The target, an HPt domain-containing protein from Paremcibacter congregatus: MSKNQHTLQQREMILRAQNFLDAESVGYGEKLAALIEQLRAALDSQDLAQAIRTTDLIQGQAGTFGWSLATEVAGWLKRLLNKQKEEGIKIQVNDLFLESFDRILTEKIKTECEAAVTLLLHIEATLKHIKEQ

The starting binder, an antibody Fv: VH: EVQLVESGGGLVQPGGSLRLSCAASGFTIRYIYIHWVRQAPGKGLEWVARIYTSSGLIRYADSVKGRFTISADTSKNTAYLQMNSLRAEDTAVYYCARRGYSSRFTGGAFDYWGQGTLVTVSS VL: DIQMTQSPSSLSASVGDRVTITCRASQDDVKVIPINLAWYQQKPGKAPKLLIYWTSHLQSGVPSRFSGSGSGTDFTLTISSLQPEDFATYYCQQNDNGISTFGQGTKVEIK

This is the structural model for those sequences.
Amino acid sequence: MSKNQHTLQQREMILRAQNFLDAESVGYGEKLAALIEQLRAALDSQDLAQAIRTTDLIQGQAGTFGWSLATEVAGWLKRLLNKQKEEGIKIQVNDLFLESFDRILTEKIKTECEAAVTLLLHIEATLKHIKEQ
Amino acid sequence: EVQLVESGGGLVQPGGSLRLSCAASGFTIRYIYIHWVRQAPGKGLEWVARIYTSSGLIRYADSVKGRFTISADTSKNTAYLQMNSLRAEDTAVYYCARRGYSSRFTGGAFDYWGQGTLVTVSS
Amino acid sequence: DIQMTQSPSSLSASVGDRVTITCRASQDDVKVIPINLAWYQQKPGKAPKLLIYWTSHLQSGVPSRFSGSGSGTDFTLTISSLQPEDFATYYCQQNDNGISTFGQGTKVEIK
Repeated sequence: MSKNQHTLQQREMILRAQNFLDAESVGYGEKLAALIEQLRAALDSQDLAQAIRTTDLIQGQAGTFGWSLATEVAGWLKRLLNKQKEEGIKIQVNDLFLESFDRILTEKIKTECEAAVTLLLHIEATLKHIKEQ
Repeated sequence: EVQLVESGGGLVQPGGSLRLSCAASGFTIRYIYIHWVRQAPGKGLEWVARIYTSSGLIRYADSVKGRFTISADTSKNTAYLQMNSLRAEDTAVYYCARRGYSSRFTGGAFDYWGQGTLVTVSS
Repeated sequence: DIQMTQSPSSLSASVGDRVTITCRASQDDVKVIPINLAWYQQKPGKAPKLLIYWTSHLQSGVPSRFSGSGSGTDFTLTISSLQPEDFATYYCQQNDNGISTFGQGTKVEIK
């Protein structure tokens, strides 16, 4: 009798954990949107340290929850923000990357597709103008 | 069908106040940047202020900081510029403009402008 | 604050001429590299009209004789064959994370 109750409690705990993980995966789009708004605020206030921390969070989380394009775009932004920090220069990347993240969210461009390739090519072409590092 | 219409311009004495409105139609001002740009007679374009409407991120040009206040009312689809302590050098045509956002990557470029409203500060 | 310096301040040209206008970004304390440079055309009594964004992207409805290019802090607007409707004042613009700056303008006049 007590063993059967322990088994039932264990199954209930496992089901609650699985339901929690499933719900977190479905809702990550809202969490990504909040991180992008935090990034927007940090960039607006010129808080480079906070912008790098927020970009790191996007890069580290988004792919795990099925948003691998956001991870890749965050990787580019992180490299450019670190370059600004290390070299003491200002590269005006904010509009490019904030518009890119906004498009990823609104068009739900999560992983590889034609829209994702188009976006990455746009970023690459735009960044070509930064020849004088 | 995208339109921005400025209103509220007029003649005012130095030290006076005036409130400009920028009514938008054909799009919502939610989650976008709205800018004010002015042009003194015979002079170039001078950026004045902007607001990101969803979170209220606001910036002003140094020449107007402390005297002008930008705001937005998304329920009325309208942005505002409250101008206090007006000076002769504030005499200009005032434009509102939106930063492109919809189906195109335009960066910080202003894809739609209103026709402008004239503010004259004169004794 | 960042400064956008246009050159020349004015020019005279004939229909059919190639016209080149330049714009340079500078700031005393830091090297600034714009990537979202825009160009506008303005005729007397009218609002400015967007021509070019992202340095070289042509806005919809703008004739292909207009082109933009740039590298580092230096940017160029070119009109390959000037038409009568192109006599106007041209402005460059950059955005610096909450502050937008225009060049002082270049007036293109008929010779």

The site is mostly helical, with charged residues such as R40, D44, D95 and E99, a stretch around H122 and T126, and a loop running from G88 to V93. Binder residues always carry VH or VL here, while unprefixed residues belong to the target; numbering is sequential along each chain. All structures and binding verdicts are predictions, with no experiment behind them.

## Round 1: VH G107K

Does VH G107K push predicted affinity up or down? Down, by a long way. VH G107, in CDR-H3, hydrogen-bonds to E99 through its backbone, and the lysine variant cannot be placed reliably. A positive charge looks attractive beside glutamate, but this side chain is probably too long for the space.

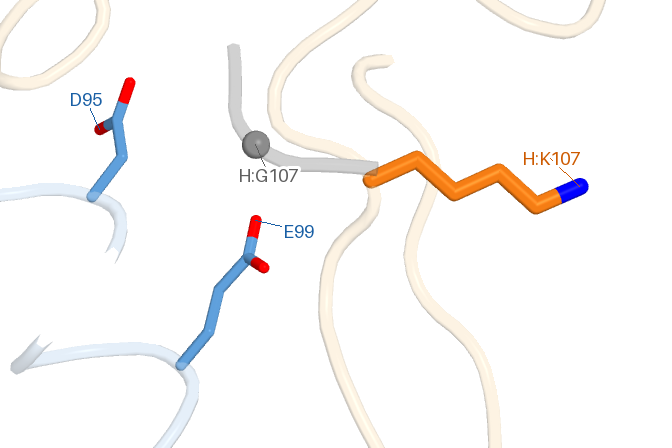
VH G107K laid onto the earlier pose, with the old residue gray, the new one orange, and target D95 and E99 blue. In every panel, a dashed line is a polar contact in that particular model; the discussion ignores those that don't recur across predictions.

## Round 2: VH G108H

Does VH G108H reduce predicted affinity? Yes, sharply. VH G108 only grazes D95 and E99, yet with histidine the binding mode becomes uncertain. The loop may need glycine's small size or backbone freedom here.

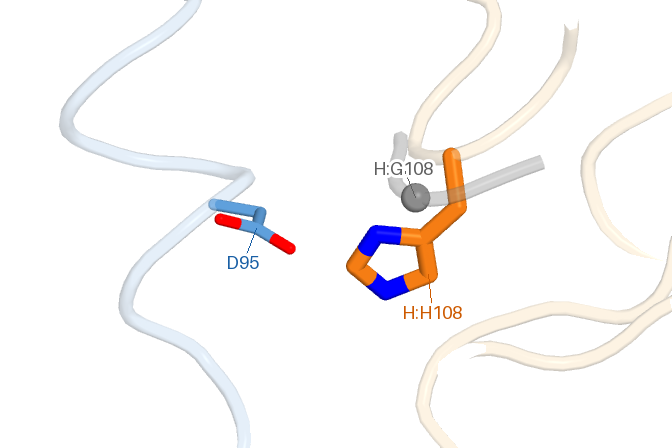
VH G108H beside target D95.

## Round 3: VH F105P and VL D96N

Do VH F105P and VL D96N leave the target bound more firmly? No, less firmly, the prediction says. VH F105 rests against E99, S100, R103, L119 and H122, while VL D96 forms a salt bridge with K90. No dependable pose emerges, and losing either the ring or the charge could be responsible.

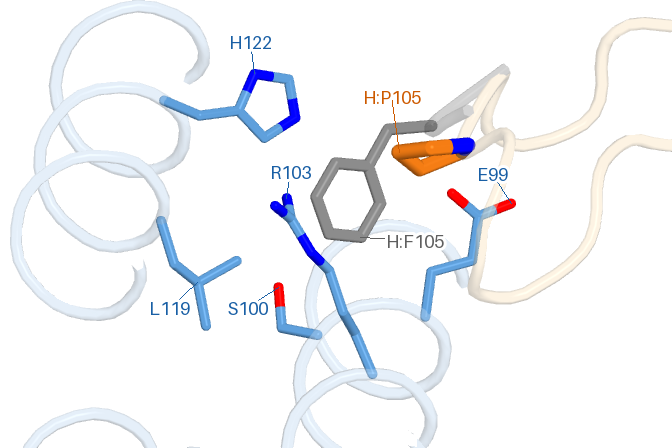
VH F105P with target E99, S100, R103, L119 and H122.

## Round 4: VL K31L and VL G98L

Would you expect VL K31L with VL G98L to help engagement? No, the pair is predicted to hinder it. VL K31 bonds to K90 backbone to backbone, which leucine could also do, and VL G98 has no stable contact. With the variant's placement uncertain, the contacts do not explain the loss.

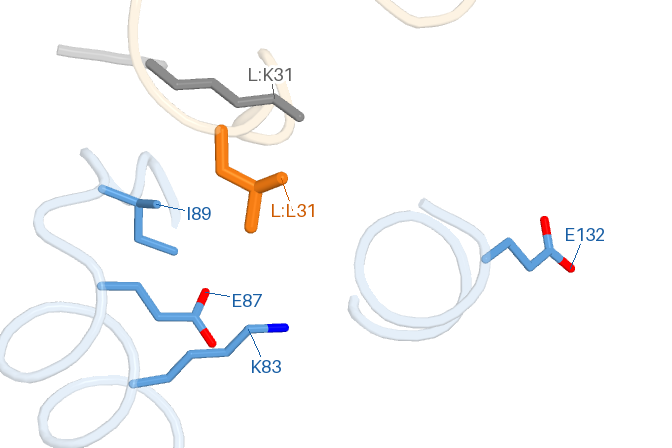
VL K31L with target K83, E87, I89 and E132.

## Round 5: VL D96Q

Does VL D96Q outperform the working design at binding? No, it is predicted to underperform. VL D96, in CDR-L3, pairs with K90 and lies against Q92. The variant has no trustworthy pose, plausibly because neutral glutamine cannot keep that salt bridge.

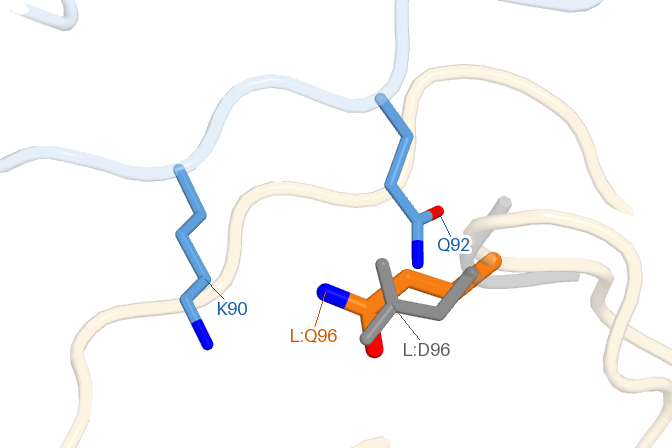
VL D96Q beside target K90 and Q92.

## Round 6: VL I33D

Which way does VL I33D move predicted affinity? Steeply down. VL I33, in CDR-L1, leans on I91 while its backbone pairs with those of K90 and Q92. The variant finds no clear placement; burying a charge beside nonpolar I91 probably disrupts the pairing.

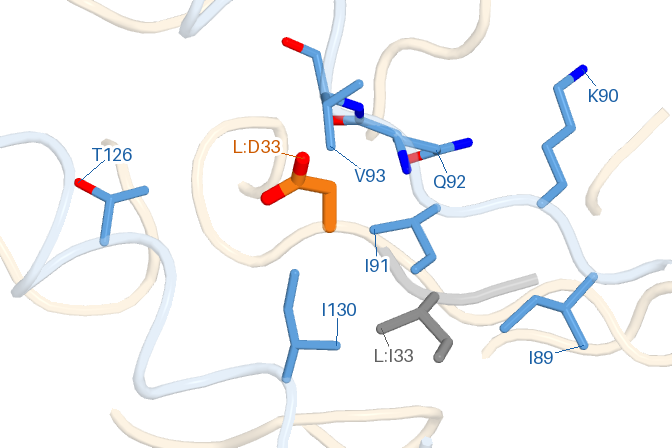
VL I33D laid onto the earlier pose, with target I89 through V93, T126 and I130.

## Round 7: VH S55F and VL W54R

Do VH S55F and VL W54R reduce computed affinity? Yes, greatly. VH S55 merely brushes E37, whereas VL W54 covers D95, L96, H122 and T126. The new contacts are uncertain. Losing the broad tryptophan ring is a plausible cause, but neither mutation is tested alone.

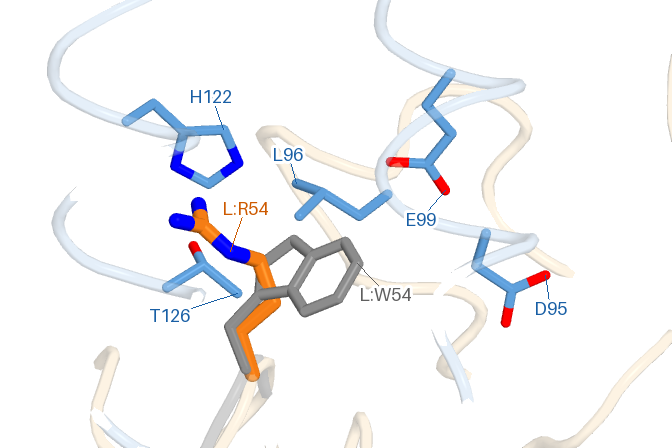
VL W54R laid onto the earlier pose, with target D95, L96, E99, H122 and T126.

## Round 8: VH L57T and VL N97D

Is the target held more firmly with VH L57T and VL N97D? No, far less firmly in the prediction. VH L57 lies against R40 and D44; VL N97 touches D44 and bonds to the L43 backbone. No reliable complex results. Threonine may pack less well, and aspartate may repel D44.

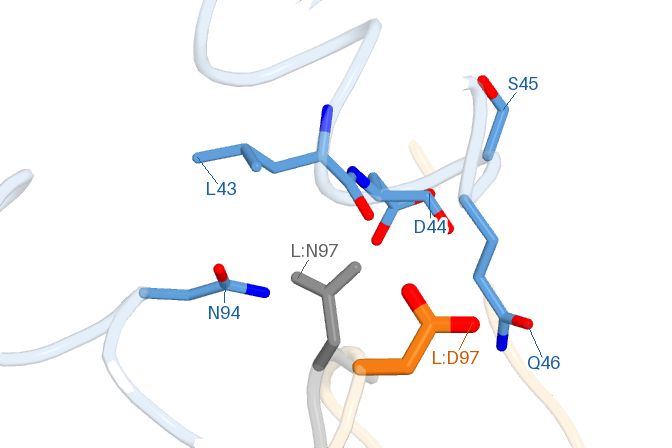
VL N97D laid onto the earlier pose, with target L43 through Q46 and N94.

## Round 9: VH L57I and VH F105L

Should VH L57I and VH F105L help the binder engage? No, they are expected to hinder it badly. Both stay hydrophobic, but one shifts a branch beside R40 and D44, and the other removes the ring near R103 and H122. The pose becomes doubtful, suggesting that shape matters at one position or both.

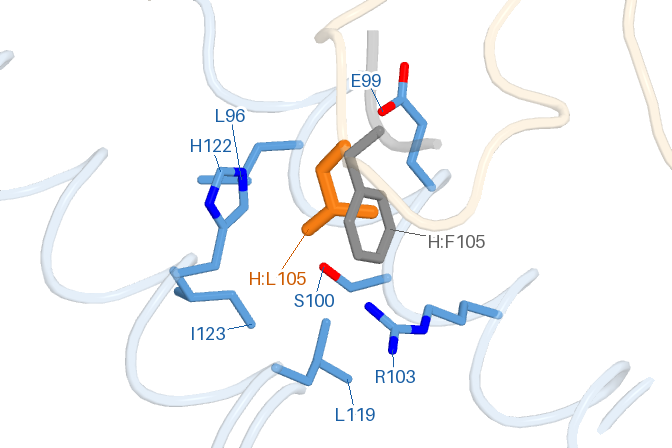
VH F105L with target L96, E99, S100, R103, L119, H122 and I123.

## Round 10: VH G107S

Does VH G107S outperform the working design, still the starting sequence? Yes, it is predicted to bind better, and it is carried forward.

The contacts do not readily explain why. VH S107 makes no steady contact where glycine bonded to E99, and VH S103 loses its bond to R103, although VL N97 gains a backbone hydrogen bond to D95. Perhaps serine, much smaller than lysine, adjusts the loop without crowding it.

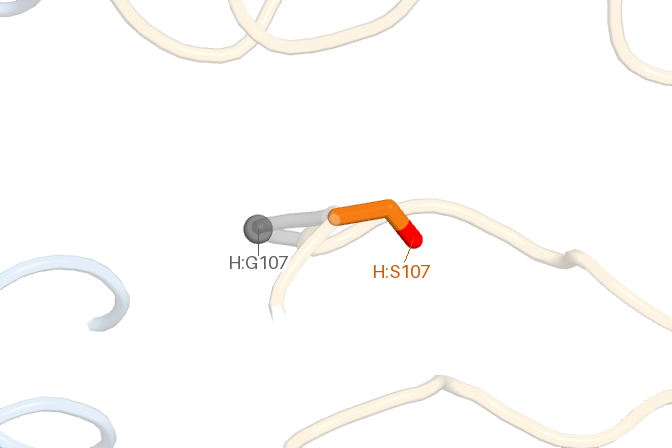
VH G107S, with the old binder laid onto the new pose and no target residue close enough to draw.

## Round 11: VL L37V

In your opinion, does VL L37V send predicted affinity up or down? Down. Neither side chain steadily touches the target, so the effect is probably indirect, through the support of neighboring loops. VL W54 loses its packing against D95, though VH Y52 gains contact with E37 and VH L57 with A41.

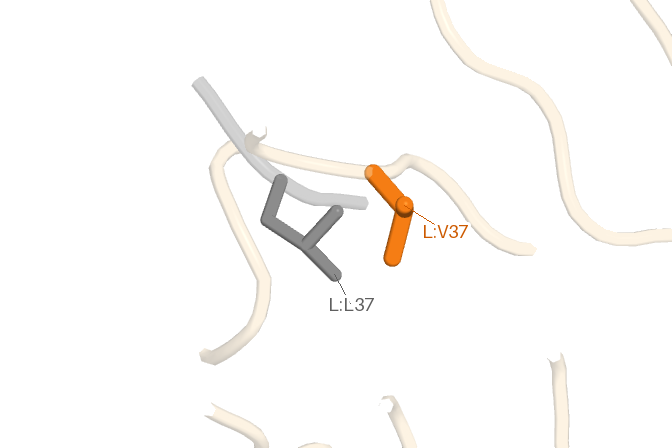
VL L37V, with no target residue near enough to show.

## Round 12: VH R99K and VL H57F

Do VH R99K and VL H57F reduce predicted affinity? No, they raise it, and both join the working design.

VH R99 bridges to D95 and E99; lysine keeps only the D95 bridge. VL H57, in CDR-L2, skims H122 and T126, whereas phenylalanine settles against both and A125, a surface that may suit a larger, less polar ring. VH Y31 and VH Y52 also reach D102. The credit cannot be divided from this round.

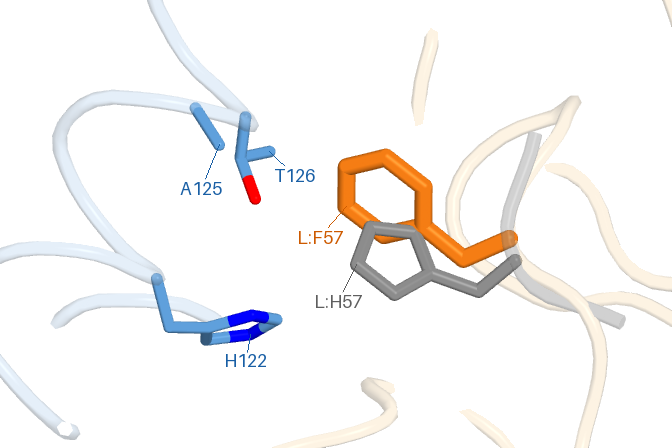
VL H57F with target H122, A125 and T126.

## Round 13: VL P34L

Does VL P34L leave the target bound more firmly than the working design does? Yes, by prediction, and the mutation is kept.

Proline hardly reaches Q92; leucine packs against it and makes a backbone hydrogen bond to Q133. Nearby, VL I33 gains Q133 and VL N36 gains Q92, although the recent D102 contacts disappear. Releasing proline's backbone constraint may let CDR-L1 follow the target more closely.

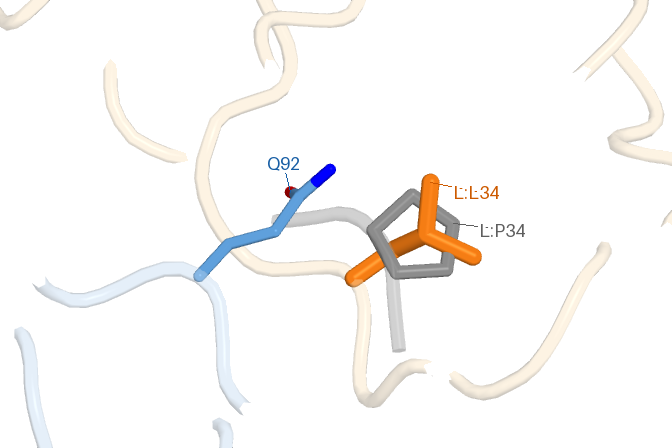
VL P34L beside target Q92.

## Round 14: VH Y52E

Would you expect VH Y52E to help engagement? No, it is predicted to hinder it severely. VH Y52, in CDR-H2, packs and hydrogen-bonds with both E37 and R40. Glutamate gains a salt bridge to R40 but sits close to negative E37. Repulsion and the missing ring probably outweigh the new bridge.

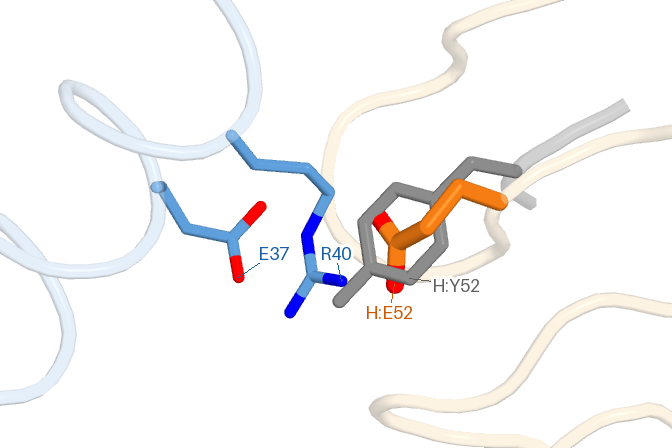
VH Y52E with target E37 and R40.

## Round 15: VH R50K and VL N36Y

Does the variant with VH R50K and VL N36Y outperform the working design? No, its modelled binding falls far short. Lysine loses the salt bridge that VH R50 makes with D44. Tyrosine trades the hydrogen bonds from VL N36 to Q92 and D95 for packing against L96. Either loss could matter.

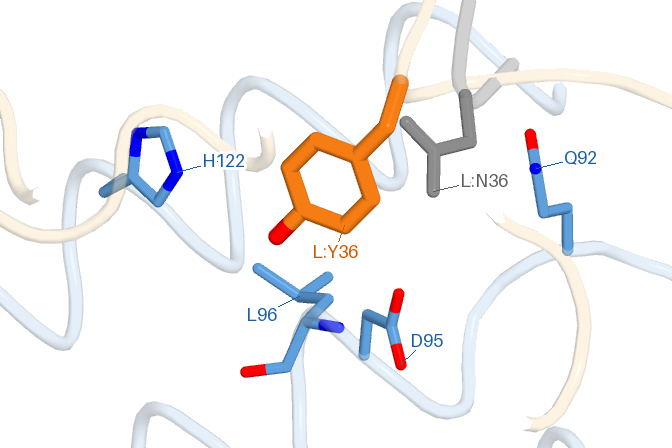
VL N36Y with target Q92, D95, L96 and H122.

## Round 16: VL F57G

Does VL F57G reduce expected affinity? Yes, heavily. Glycine gives up the ring's packing against H122, A125 and T126, and VH T106 also loses its hold on E99 and H122. This lone mutation suggests that the ring both covers its own patch and steadies CDR-H3.

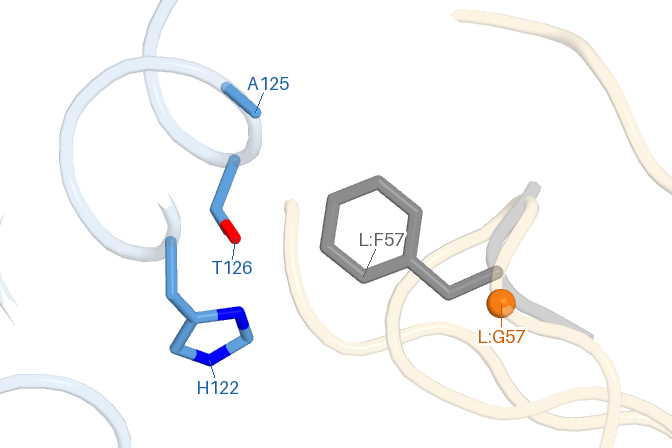
VL F57G with target H122, A125 and T126.

## Round 17: VH R50N

Is the target bound more firmly with VH R50N? No, the predicted grip is weaker. The D44 salt bridge vanishes, asparagine makes no lasting contact, and VH Y52 exchanges E37 for D102. Since lysine also misses D44, arginine's reach and forked tip seem to matter alongside its charge.

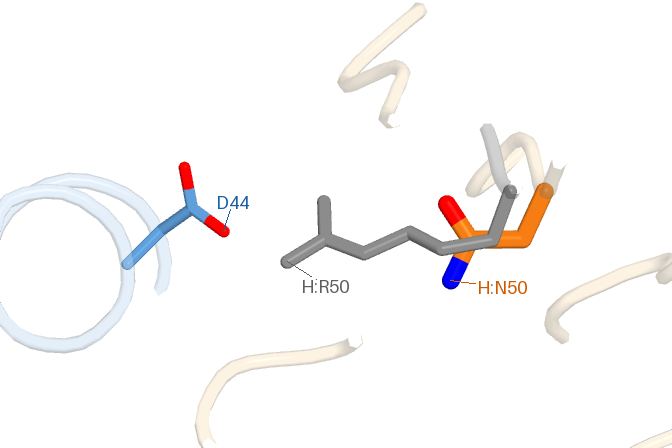
VH R50N beside target D44.

## What this target wants

The best design carries VH G107S, VH R99K, VL H57F and VL P34L. It is predicted to bind far better than the start, with a confidently modelled interface.

Its sequence: VH: EVQLVESGGGLVQPGGSLRLSCAASGFTIRYIYIHWVRQAPGKGLEWVARIYTSSGLIRYADSVKGRFTISADTSKNTAYLQMNSLRAEDTAVYYCARKGYSSRFTSGAFDYWGQGTLVTVSS VL: DIQMTQSPSSLSASVGDRVTITCRASQDDVKVILINLAWYQQKPGKAPKLLIYWTSFLQSGVPSRFSGSGSGTDFTLTISSLQPEDFATYYCQQNDNGISTFGQGTKVEIK

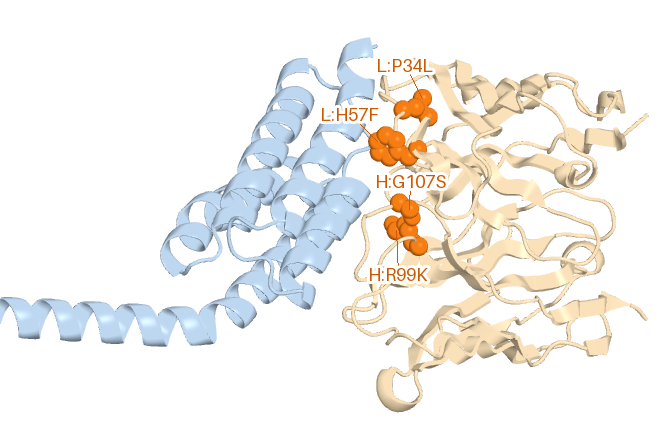
The whole final complex, with the target pale blue, the binder pale orange and the mutated side chains as orange spheres.

The predictions favor a CDR-L1 that pairs its backbone with K90 and Q92, with hydrophobic VL I33 and VL L34, and polar VL N36 reaching D95. They favor aromatic rings around H122 and T126, supplied by VL W54, VL F57 and VH F105, though only VL F57 is tested alone.

Around R40 and D44, they favor tyrosine at VH 52 and arginine at VH 50, supported by VH L57 and VH R59. A positive residue at VH 99 meets D95, while small VH S107 and VH G108 both offer backbone bonds to E99 in the final complex. Aspartate is preferred at VL 96 in the starting design, although its K90 bridge does not persist.

They argue against bulk at VH 107 or VH 108, negative charge facing I91 or E37, and stripping rings from the interface. Even a mild change away from the target, such as VL L37V, can cost predicted affinity.